Client: What stands out at this site on the bacterial type II toxin-antitoxin system HicA family toxin?

Consultant: A serine at the end of a loop, just before a helix, which offers hydrogen bonds through both backbone and side chain.

Client: Here is the target: MPKNIPSLKPKELIKLLEQAGCTFHREGKGDHCLYTREVDGKRRVVPIYMGAREMSPGYVLRIFRQFGFTDEEVESLLS

And the starting antibody Fv, numbered sequentially along each chain: VH: QVQLVQSGAEVKKPGASVKVSCKAFGYTSTIYQMHWVRQAPGQGLEWVGWIYIDSGNTNYAQKFQGRVTMTRDTSISTAYMELSRLRSDDTAVYYCARTVNGSDYLGIWGQGTMVTVSS VL: DIQMTQSPSSVSASVGDRVTIACRASESITVILNWYQQRPGKAPQLLIYAAKYLQSGVPSRFSGSGSGTDFTLTINSLQPEDFATYYCQQSLNTPRTFGGGTKLEIK

Backbone model:
């Protein structure tokens, strides 16, 4: 389980996701952007809300989990 | 801006089922979780489960697994919670509540629906 | 499941008092702890998310603190509208779990 999960601005979250191998897919509805991650031939598509000034730590964690990162991987990416 | 309006109070006998509706008003996407939380008279809040409105995927508290079904109809912006095999200790106010975009907390709540189970 | 324990279960206080409410998680939830206020006959309303951030429109007399397993909600200079029941809730894991509530009553 991650020890410290920050709030993040949308661009900060996107930068971390891109560094972790996620790529932009397309614009979605209602201020959402879709990003993808492909690991071992499996592709995950996750909508990310871009309209918030800051995203809550729980939202940040949920986004990483939806991409299939383990809690250990999330801890490493956020530390 | 977004408002959740629930169906009216229900009185049921033990063994029956109840289906509570929760209609969303205001402009919103379908990319959010709708949660259901209940509160027995004089008691605290108890989480029942959630449904992702976009996908229809659900997650239920273990206590309700096998008795609760959460659904939605996006064409009329309405989520539903159905609880079967009712018993007297299911008597509670049932709330729908949704996450706010970019967050994990329940920021928008319906007014509650009283469900009374009595013989 | 992550169990949330609130104390005290009730507190009597006067307008102008400072009140502190405790919430303990059975395992670390980092900072993923929300506080809700429920006035009699009303639905709960969010006060604080991520342990310490006030929701828009919440007066600055409310504050939250804590991380890991131990959290507090503090209300400075109580107002008549603050007499309500307060719930903590973890949103780290499913199932989501609430504390048992703290009823704040006028003395």
């Amino acid at each position: 389980m991650p020890k410290n999960i920050p709030s993040l601005k949308p661009k900060e979250l996107i930068k971390l996701l891109e560094q972790a191998g996620c790529t932009f897919h397309r614009e979605g509805k209602g201020d959402h952007c879709l990003y993808t991650r492909e690991v071992d031939g499996k592709r995950r598509v996750v909508p990310i809300y871009m309209g918030a000034r800051e995203m809550s730590p729980g939202y940040v964690l949920r986004i990483f989990r939806q991409f299939g990162f383990t809690d250990e991987e999330v801890e490493s990416l956020l530390s | 801006q977004v408002q959740l309006v629930q169906s009216g109070a229900e009185v049921k006998k033990p063994g029956a089922s109840v289906k509570v509706s929760c209609k969303a008003f205001g402009y919103t996407s379908t990319i959010y979780q709708m949660h259901w939380v209940r509160q027995a008279p004089g008691q605290g809040l108890e989480w029942v489960g959630w449904i992702y409105i976009d996908s229809g995927n659900t997650n239920y508290a273990q206590k309700f697994q096998g008795r609760v079904t959460m659904t939605r109809d996006t064409s009329i912006s309405t989520a539903y919670m159905e609880l079967s095999r009712l018993r007297s200790d299911d008597t509670a106010v049932y709330y729908c509540a949704r996450t706010v975009n970019g967050s994990d907390y329940l920021g928008i709540w319906g007014q509650g629906t009283m469900v009374t189970v009595s013989s | 499941d992550i169990q949330m324990t609130q104390s005290p279960s009730s507190v009597s206080a006067s307008v102008g008092d400072r009140v502190t409410i405790a919430c303990r998680a059975s395992e670390s939830i980092t900072v993923i702890l929300n506080w809700y206020q429920q006035r009699p006959g009303k639905a709960p309303q969010l006060l604080i998310y991520a342990a310490k951030y006030l929701q828009s429109g919440v007066p600055s007399r409310f504050s939250g603190s804590g991380s890991g397993t131990d959290f507090t909600l503090t209300i400075n200079s109580l107002q008549p509208e603050d007499f309500a029941t307060y719930y903590c809730q973890q949103s780290l894991n499913t199932p989501r779990t609430f504390g048992g509530g703290t009823k704040l009553e006028i003395k």

Consultant: That serine is target S56, and it faces CDR-H3. All the structures and binding changes here are computed predictions, not measurements.

Client: True or false: G to I at heavy position 102, with I to E at light 32, makes a weaker binder.

Consultant: True, it is predicted to be far weaker. In the parent, heavy G102 hydrogen-bonds backbone to backbone with target S56, and light I32 rests against target P57 and G58. The variant has no reliable pose. Crowding or a buried charge could each be responsible.

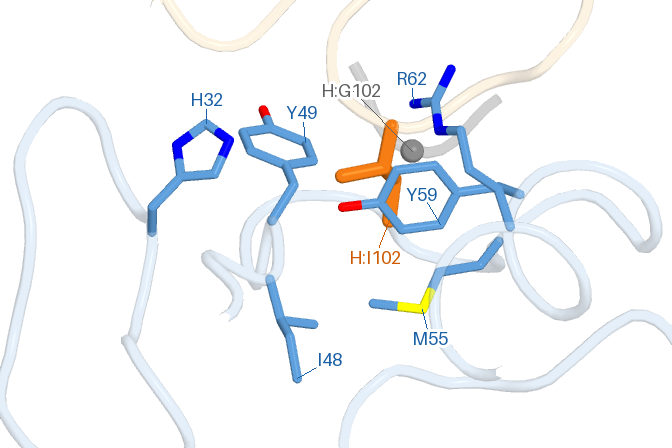
G to I at heavy 102 on the parent's pose, near target Y49, M55 and Y59, with the old side chain gray, the new orange and target residues blue. These views use one predicted model apiece and draw its polar contacts as dashes; only those that persist from model to model count as bonds in the text.

Client: What happens to binding if we go with N to P at heavy 101 and S to T at heavy 103?

Consultant: Predicted binding improves, and this variant becomes the parent. Proline lies against target Y49, as asparagine does, while threonine settles onto target S56, which serine only grazes. Both may stiffen CDR-H3, but neither can take the credit alone.

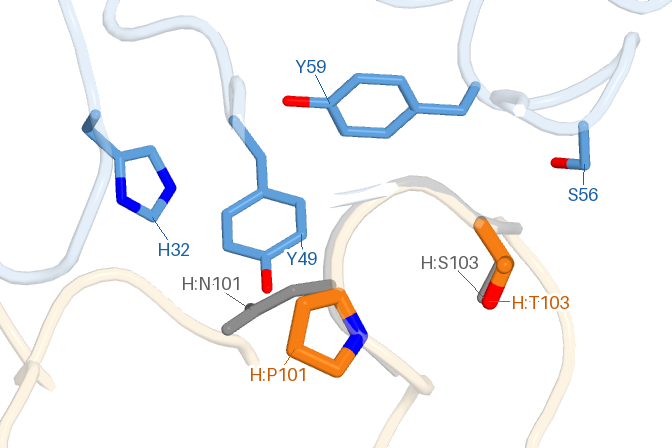
N to P at heavy 101 and S to T at heavy 103, with target Y49, S56 and Y59.

Client: If we introduce L to Y at light 92, should we expect the binder to improve?

Consultant: No, expect a steep decline. This CDR-L3 leucine touches target M1, and its backbone hydrogen-bonds to target R65. With tyrosine the antibody sits differently, and the residue meets target T23 and R43 instead. The ring may not fit the original space.

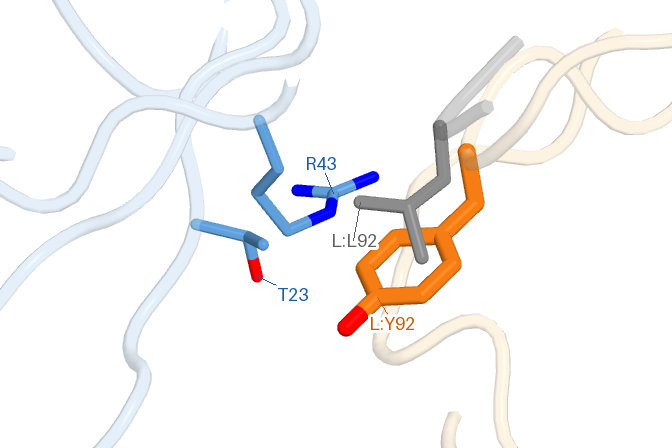
L to Y at light 92, with the parent laid onto the variant's pose, beside target T23 and R43.

Client: So if I introduce D to N at heavy 104, does binding go down?

Consultant: Yes, predicted binding drops sharply. The CDR-H3 aspartate hydrogen-bonds to target S56 through backbone and side chain, and lies against target G58. Asparagine yields no dependable complex. Since their shapes are similar, the negative charge probably matters, as it suits the start of a helix.

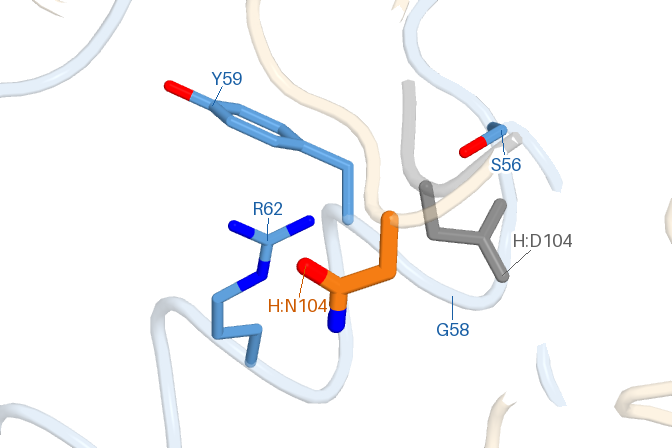
D to N at heavy 104 on the parent's pose, with target S56, G58 and R62.

Client: Say what R to W at light 96 does to the interaction with the target.

Consultant: It tightens the modelled interaction, and the parent now carries it. Neither residue at this CDR-L3 position keeps a steady hold on the target, so the contacts don't explain the gain.

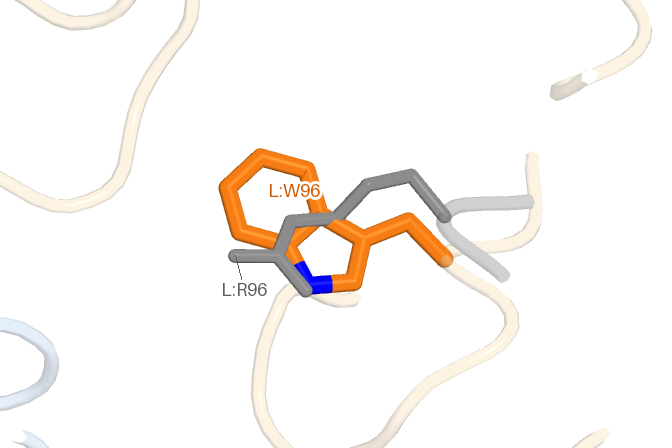
R to W at light 96, with no target residue near enough to draw.

Client: True or false: I to E at heavy 31, with L to R at light 92, weakens the binder.

Consultant: True, the prediction is much weaker. Heavy I31, in CDR-H1, nestles against target H32 and P47, and light L92 against target M1. The variant can't be placed with confidence. Both substitutions put charge into largely nonpolar contacts, so either could be at fault.

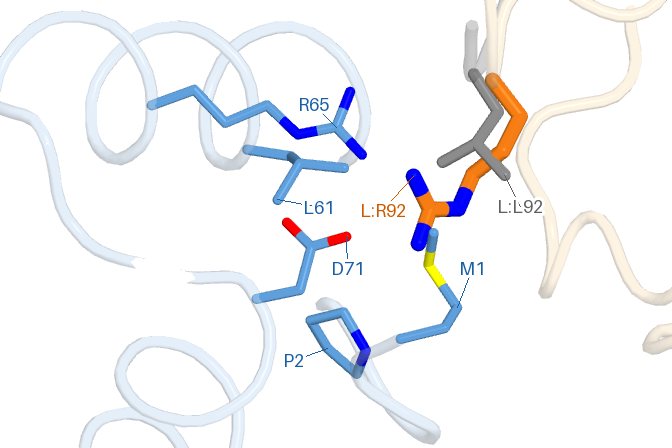
L to R at light 92 on the parent's pose, near target M1, L61 and R65.

Client: What happens if we go with P to V at heavy 101 and V to F at light 31?

Consultant: Predicted binding gets far weaker. The proline leans on target Y49, and the CDR-L1 valine just brushes target I5. No convincing pose emerges with their replacements. A looser heavy loop or an oversized ring on the light chain might explain it.

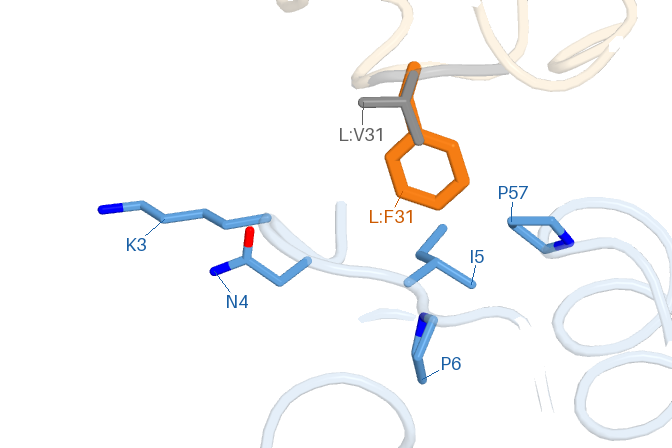
V to F at light 31 on the parent's pose, near target I5, P6 and P57.

Client: If we introduce Y to R at heavy 52 and T to L at heavy 103, should we expect improvement?

Consultant: No, expect a large decline. Heavy Y52, in CDR-H2, skims target R62 and Q66, while heavy T103 contacts target S56. The variant's placement is uncertain. Arginine might repel target R62, or leucine might suit the polar spot poorly.

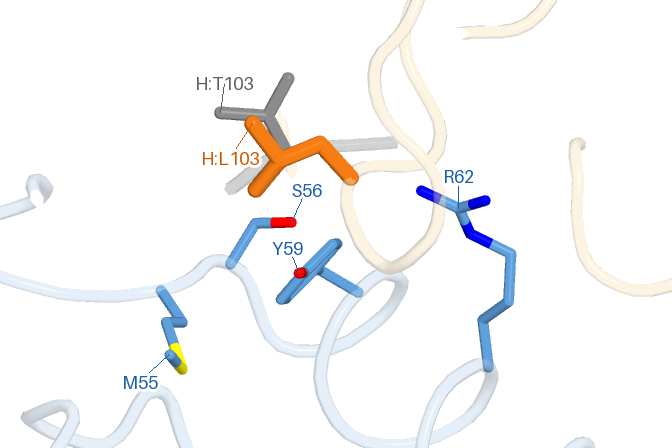
T to L at heavy 103 on the parent's pose, with target M55, S56 and Y59.

Client: So if I introduce T to Q at heavy 103, does binding go down?

Consultant: No, it holds about steady in the prediction. Glutamine trades threonine's packing for hydrogen bonds to the backbone of target E54 and S56, and light V31 gains contact with target P57. Ordering a longer side chain may offset those gains. The parent keeps threonine.

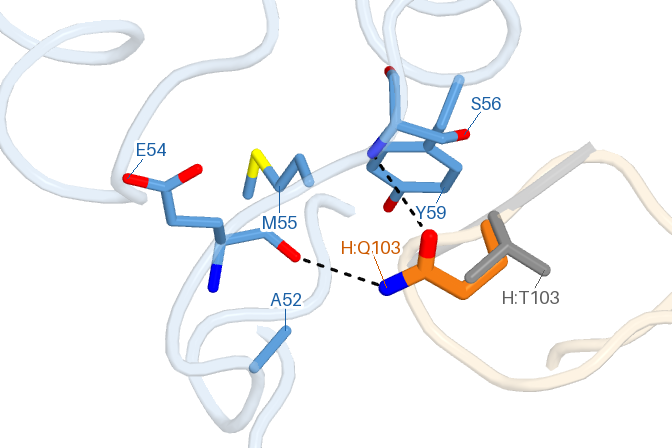
T to Q at heavy 103, with target E54, M55 and S56.

Client: Say what V to I at light 31 does to the interaction.

Consultant: It is predicted to tighten it. Valine hardly reaches target I5, whereas isoleucine sits against target P57. The extra carbon plausibly fills a small nonpolar gap beside the proline ring. This variant is the new parent.

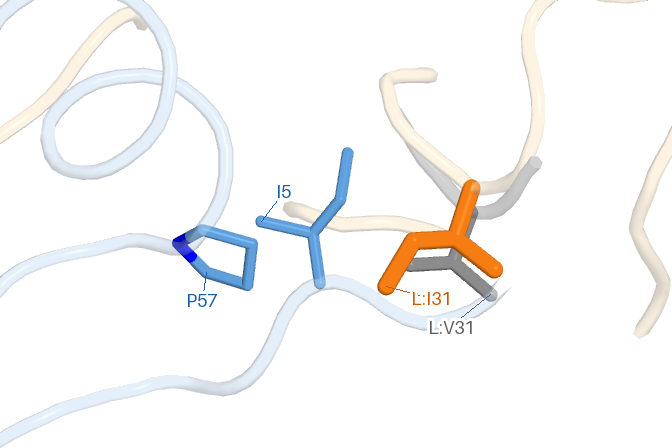
V to I at light 31, with target I5 and P57.

Client: True or false: I to D at heavy 31, with I to M at light 32, makes a weaker binder.

Consultant: True, far weaker as modelled. The heavy isoleucine covers target H32 and P47, and the light one target I5, P57 and G58. The variant finds no trustworthy pose. Aspartate's charge and methionine's flexibility are both plausible causes.

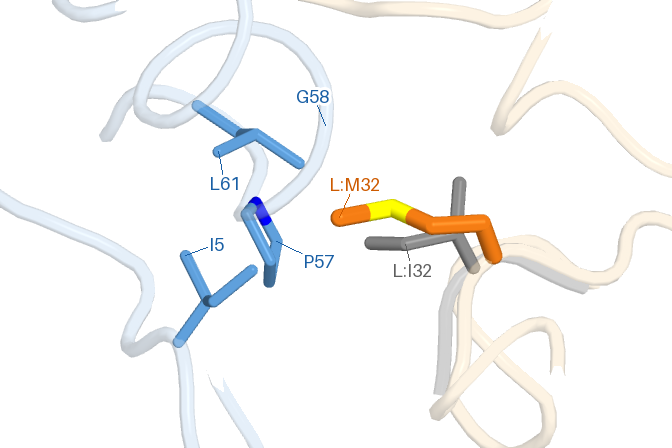
I to M at light 32, with target I5, P57 and G58.

Client: What happens with G to F at heavy 102 and T to F at heavy 103?

Consultant: Computed binding gets much weaker. Both parent residues lie close against target S56, and with the phenylalanines no clear binding arrangement appears. The rings probably crowd a stretch where the backbones need to meet.

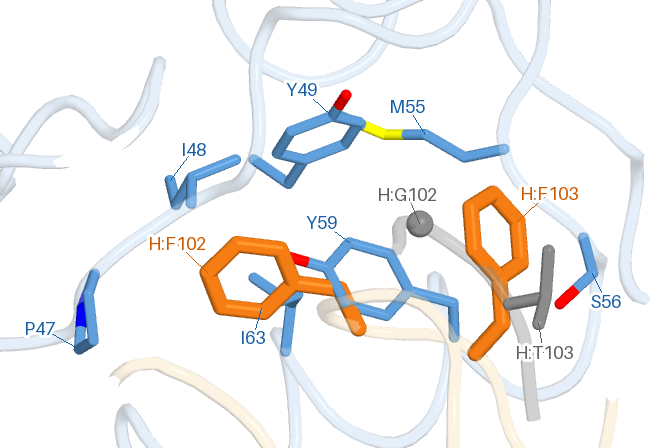
G to F at heavy 102 and T to F at heavy 103 on the parent's pose, near target Y49, S56 and Y59.

Client: If we introduce I to V at light 32, should we expect the binder to improve?

Consultant: No, expect a severe decline. This CDR-L1 isoleucine spans target I5, P57 and G58, but valine retains only G58. A single carbon is lost, which suggests that reaching across this nonpolar patch matters greatly.

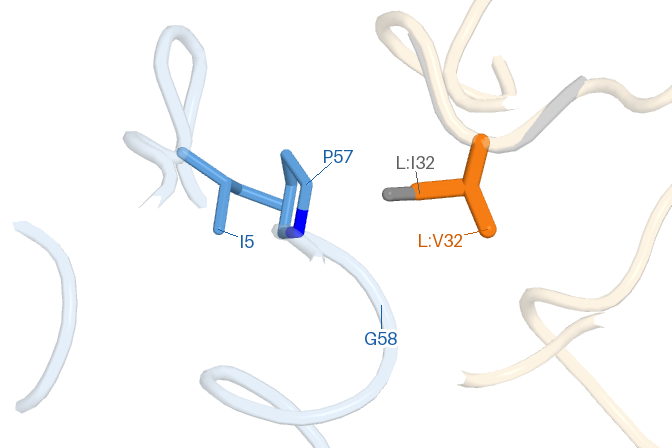
I to V at light 32, with target I5, P57 and G58.

Client: So if I introduce D to Q at heavy 104 and T to M at light 30, does binding go down?

Consultant: Yes, it is predicted to fall a long way. The aspartate hydrogen-bonds to target S56 and the CDR-L1 threonine touches target M1, while the variant lacks a credible pose. Given the asparagine result, losing aspartate may be enough, so methionine's effect is unknown.

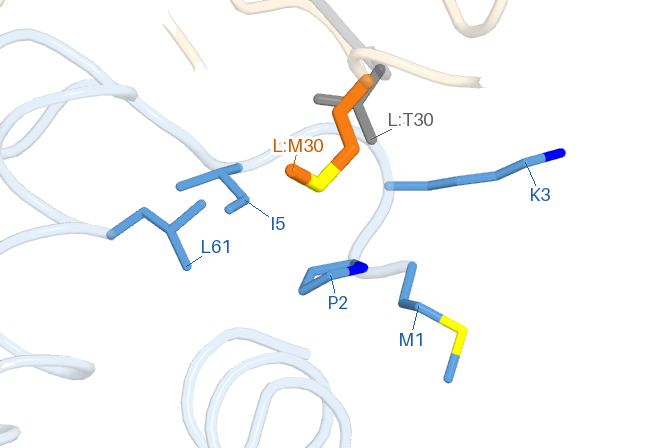
T to M at light 30, with target M1, P2 and K3.

Client: Say what Y to T at heavy 27, with I to T at heavy 31, does to the interaction.

Consultant: It loosens the predicted interaction. In CDR-H1, position 27 loses its faint contact with target G30 and Y49. Heavy T31 still touches target H32 and adds a hydrogen bond to it, but gives up target P47. Lost nonpolar contact may outweigh the new bond, though the substitutions can't be separated.

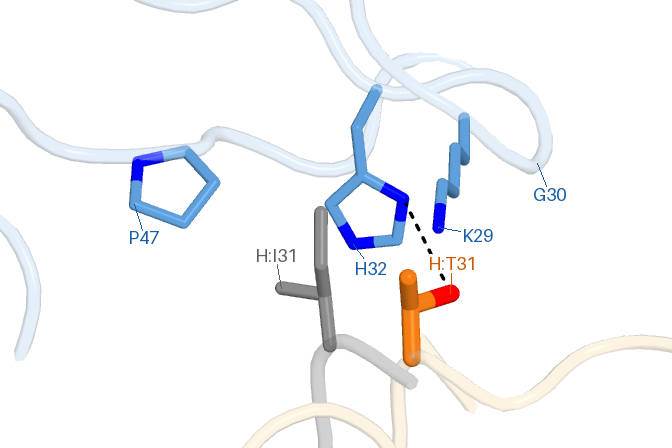
I to T at heavy 31, with target G30, H32 and P47.

Client: Which design comes out best overall?

Consultant: The one carrying heavy P101 and T103 with light I31 and W96. It is predicted to bind far better than the start, with a confidently modelled interface: VH: QVQLVQSGAEVKKPGASVKVSCKAFGYTSTIYQMHWVRQAPGQGLEWVGWIYIDSGNTNYAQKFQGRVTMTRDTSISTAYMELSRLRSDDTAVYYCARTVPGTDYLGIWGQGTMVTVSS VL: DIQMTQSPSSVSASVGDRVTIACRASESITIILNWYQQRPGKAPQLLIYAAKYLQSGVPSRFSGSGSGTDFTLTINSLQPEDFATYYCQQSLNTPWTFGGGTKLEIK

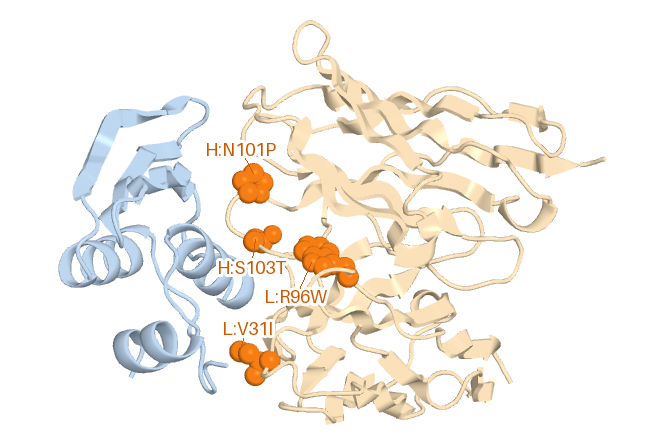
The whole final complex, with the target pale blue, the binder pale orange and side chains that differ from the start as orange spheres.

Client: So what does this target want from a binder?

Consultant: The predictions favor a CDR-H3 fitted closely to target S56, with aspartate at heavy 104 and probably glycine at 102. They favor proline at heavy 101, against target Y49, paired with threonine at 103, where glutamine does about as well.

Around target P57 they favor isoleucine at light 31 and 32, with light Y49 and A50 alongside. On the flanks, light L92 and N93 hold target R65, and heavy I31 supplies a nonpolar surface for target H32 and P47. Tryptophan is preferred at light 96, for unclear reasons.

They argue against neutralizing heavy 104, shortening light 32 or putting tyrosine at light 92. Less certainly, since those substitutions come in pairs, they disfavor bulk at heavy 102 and charge at the nonpolar contacts.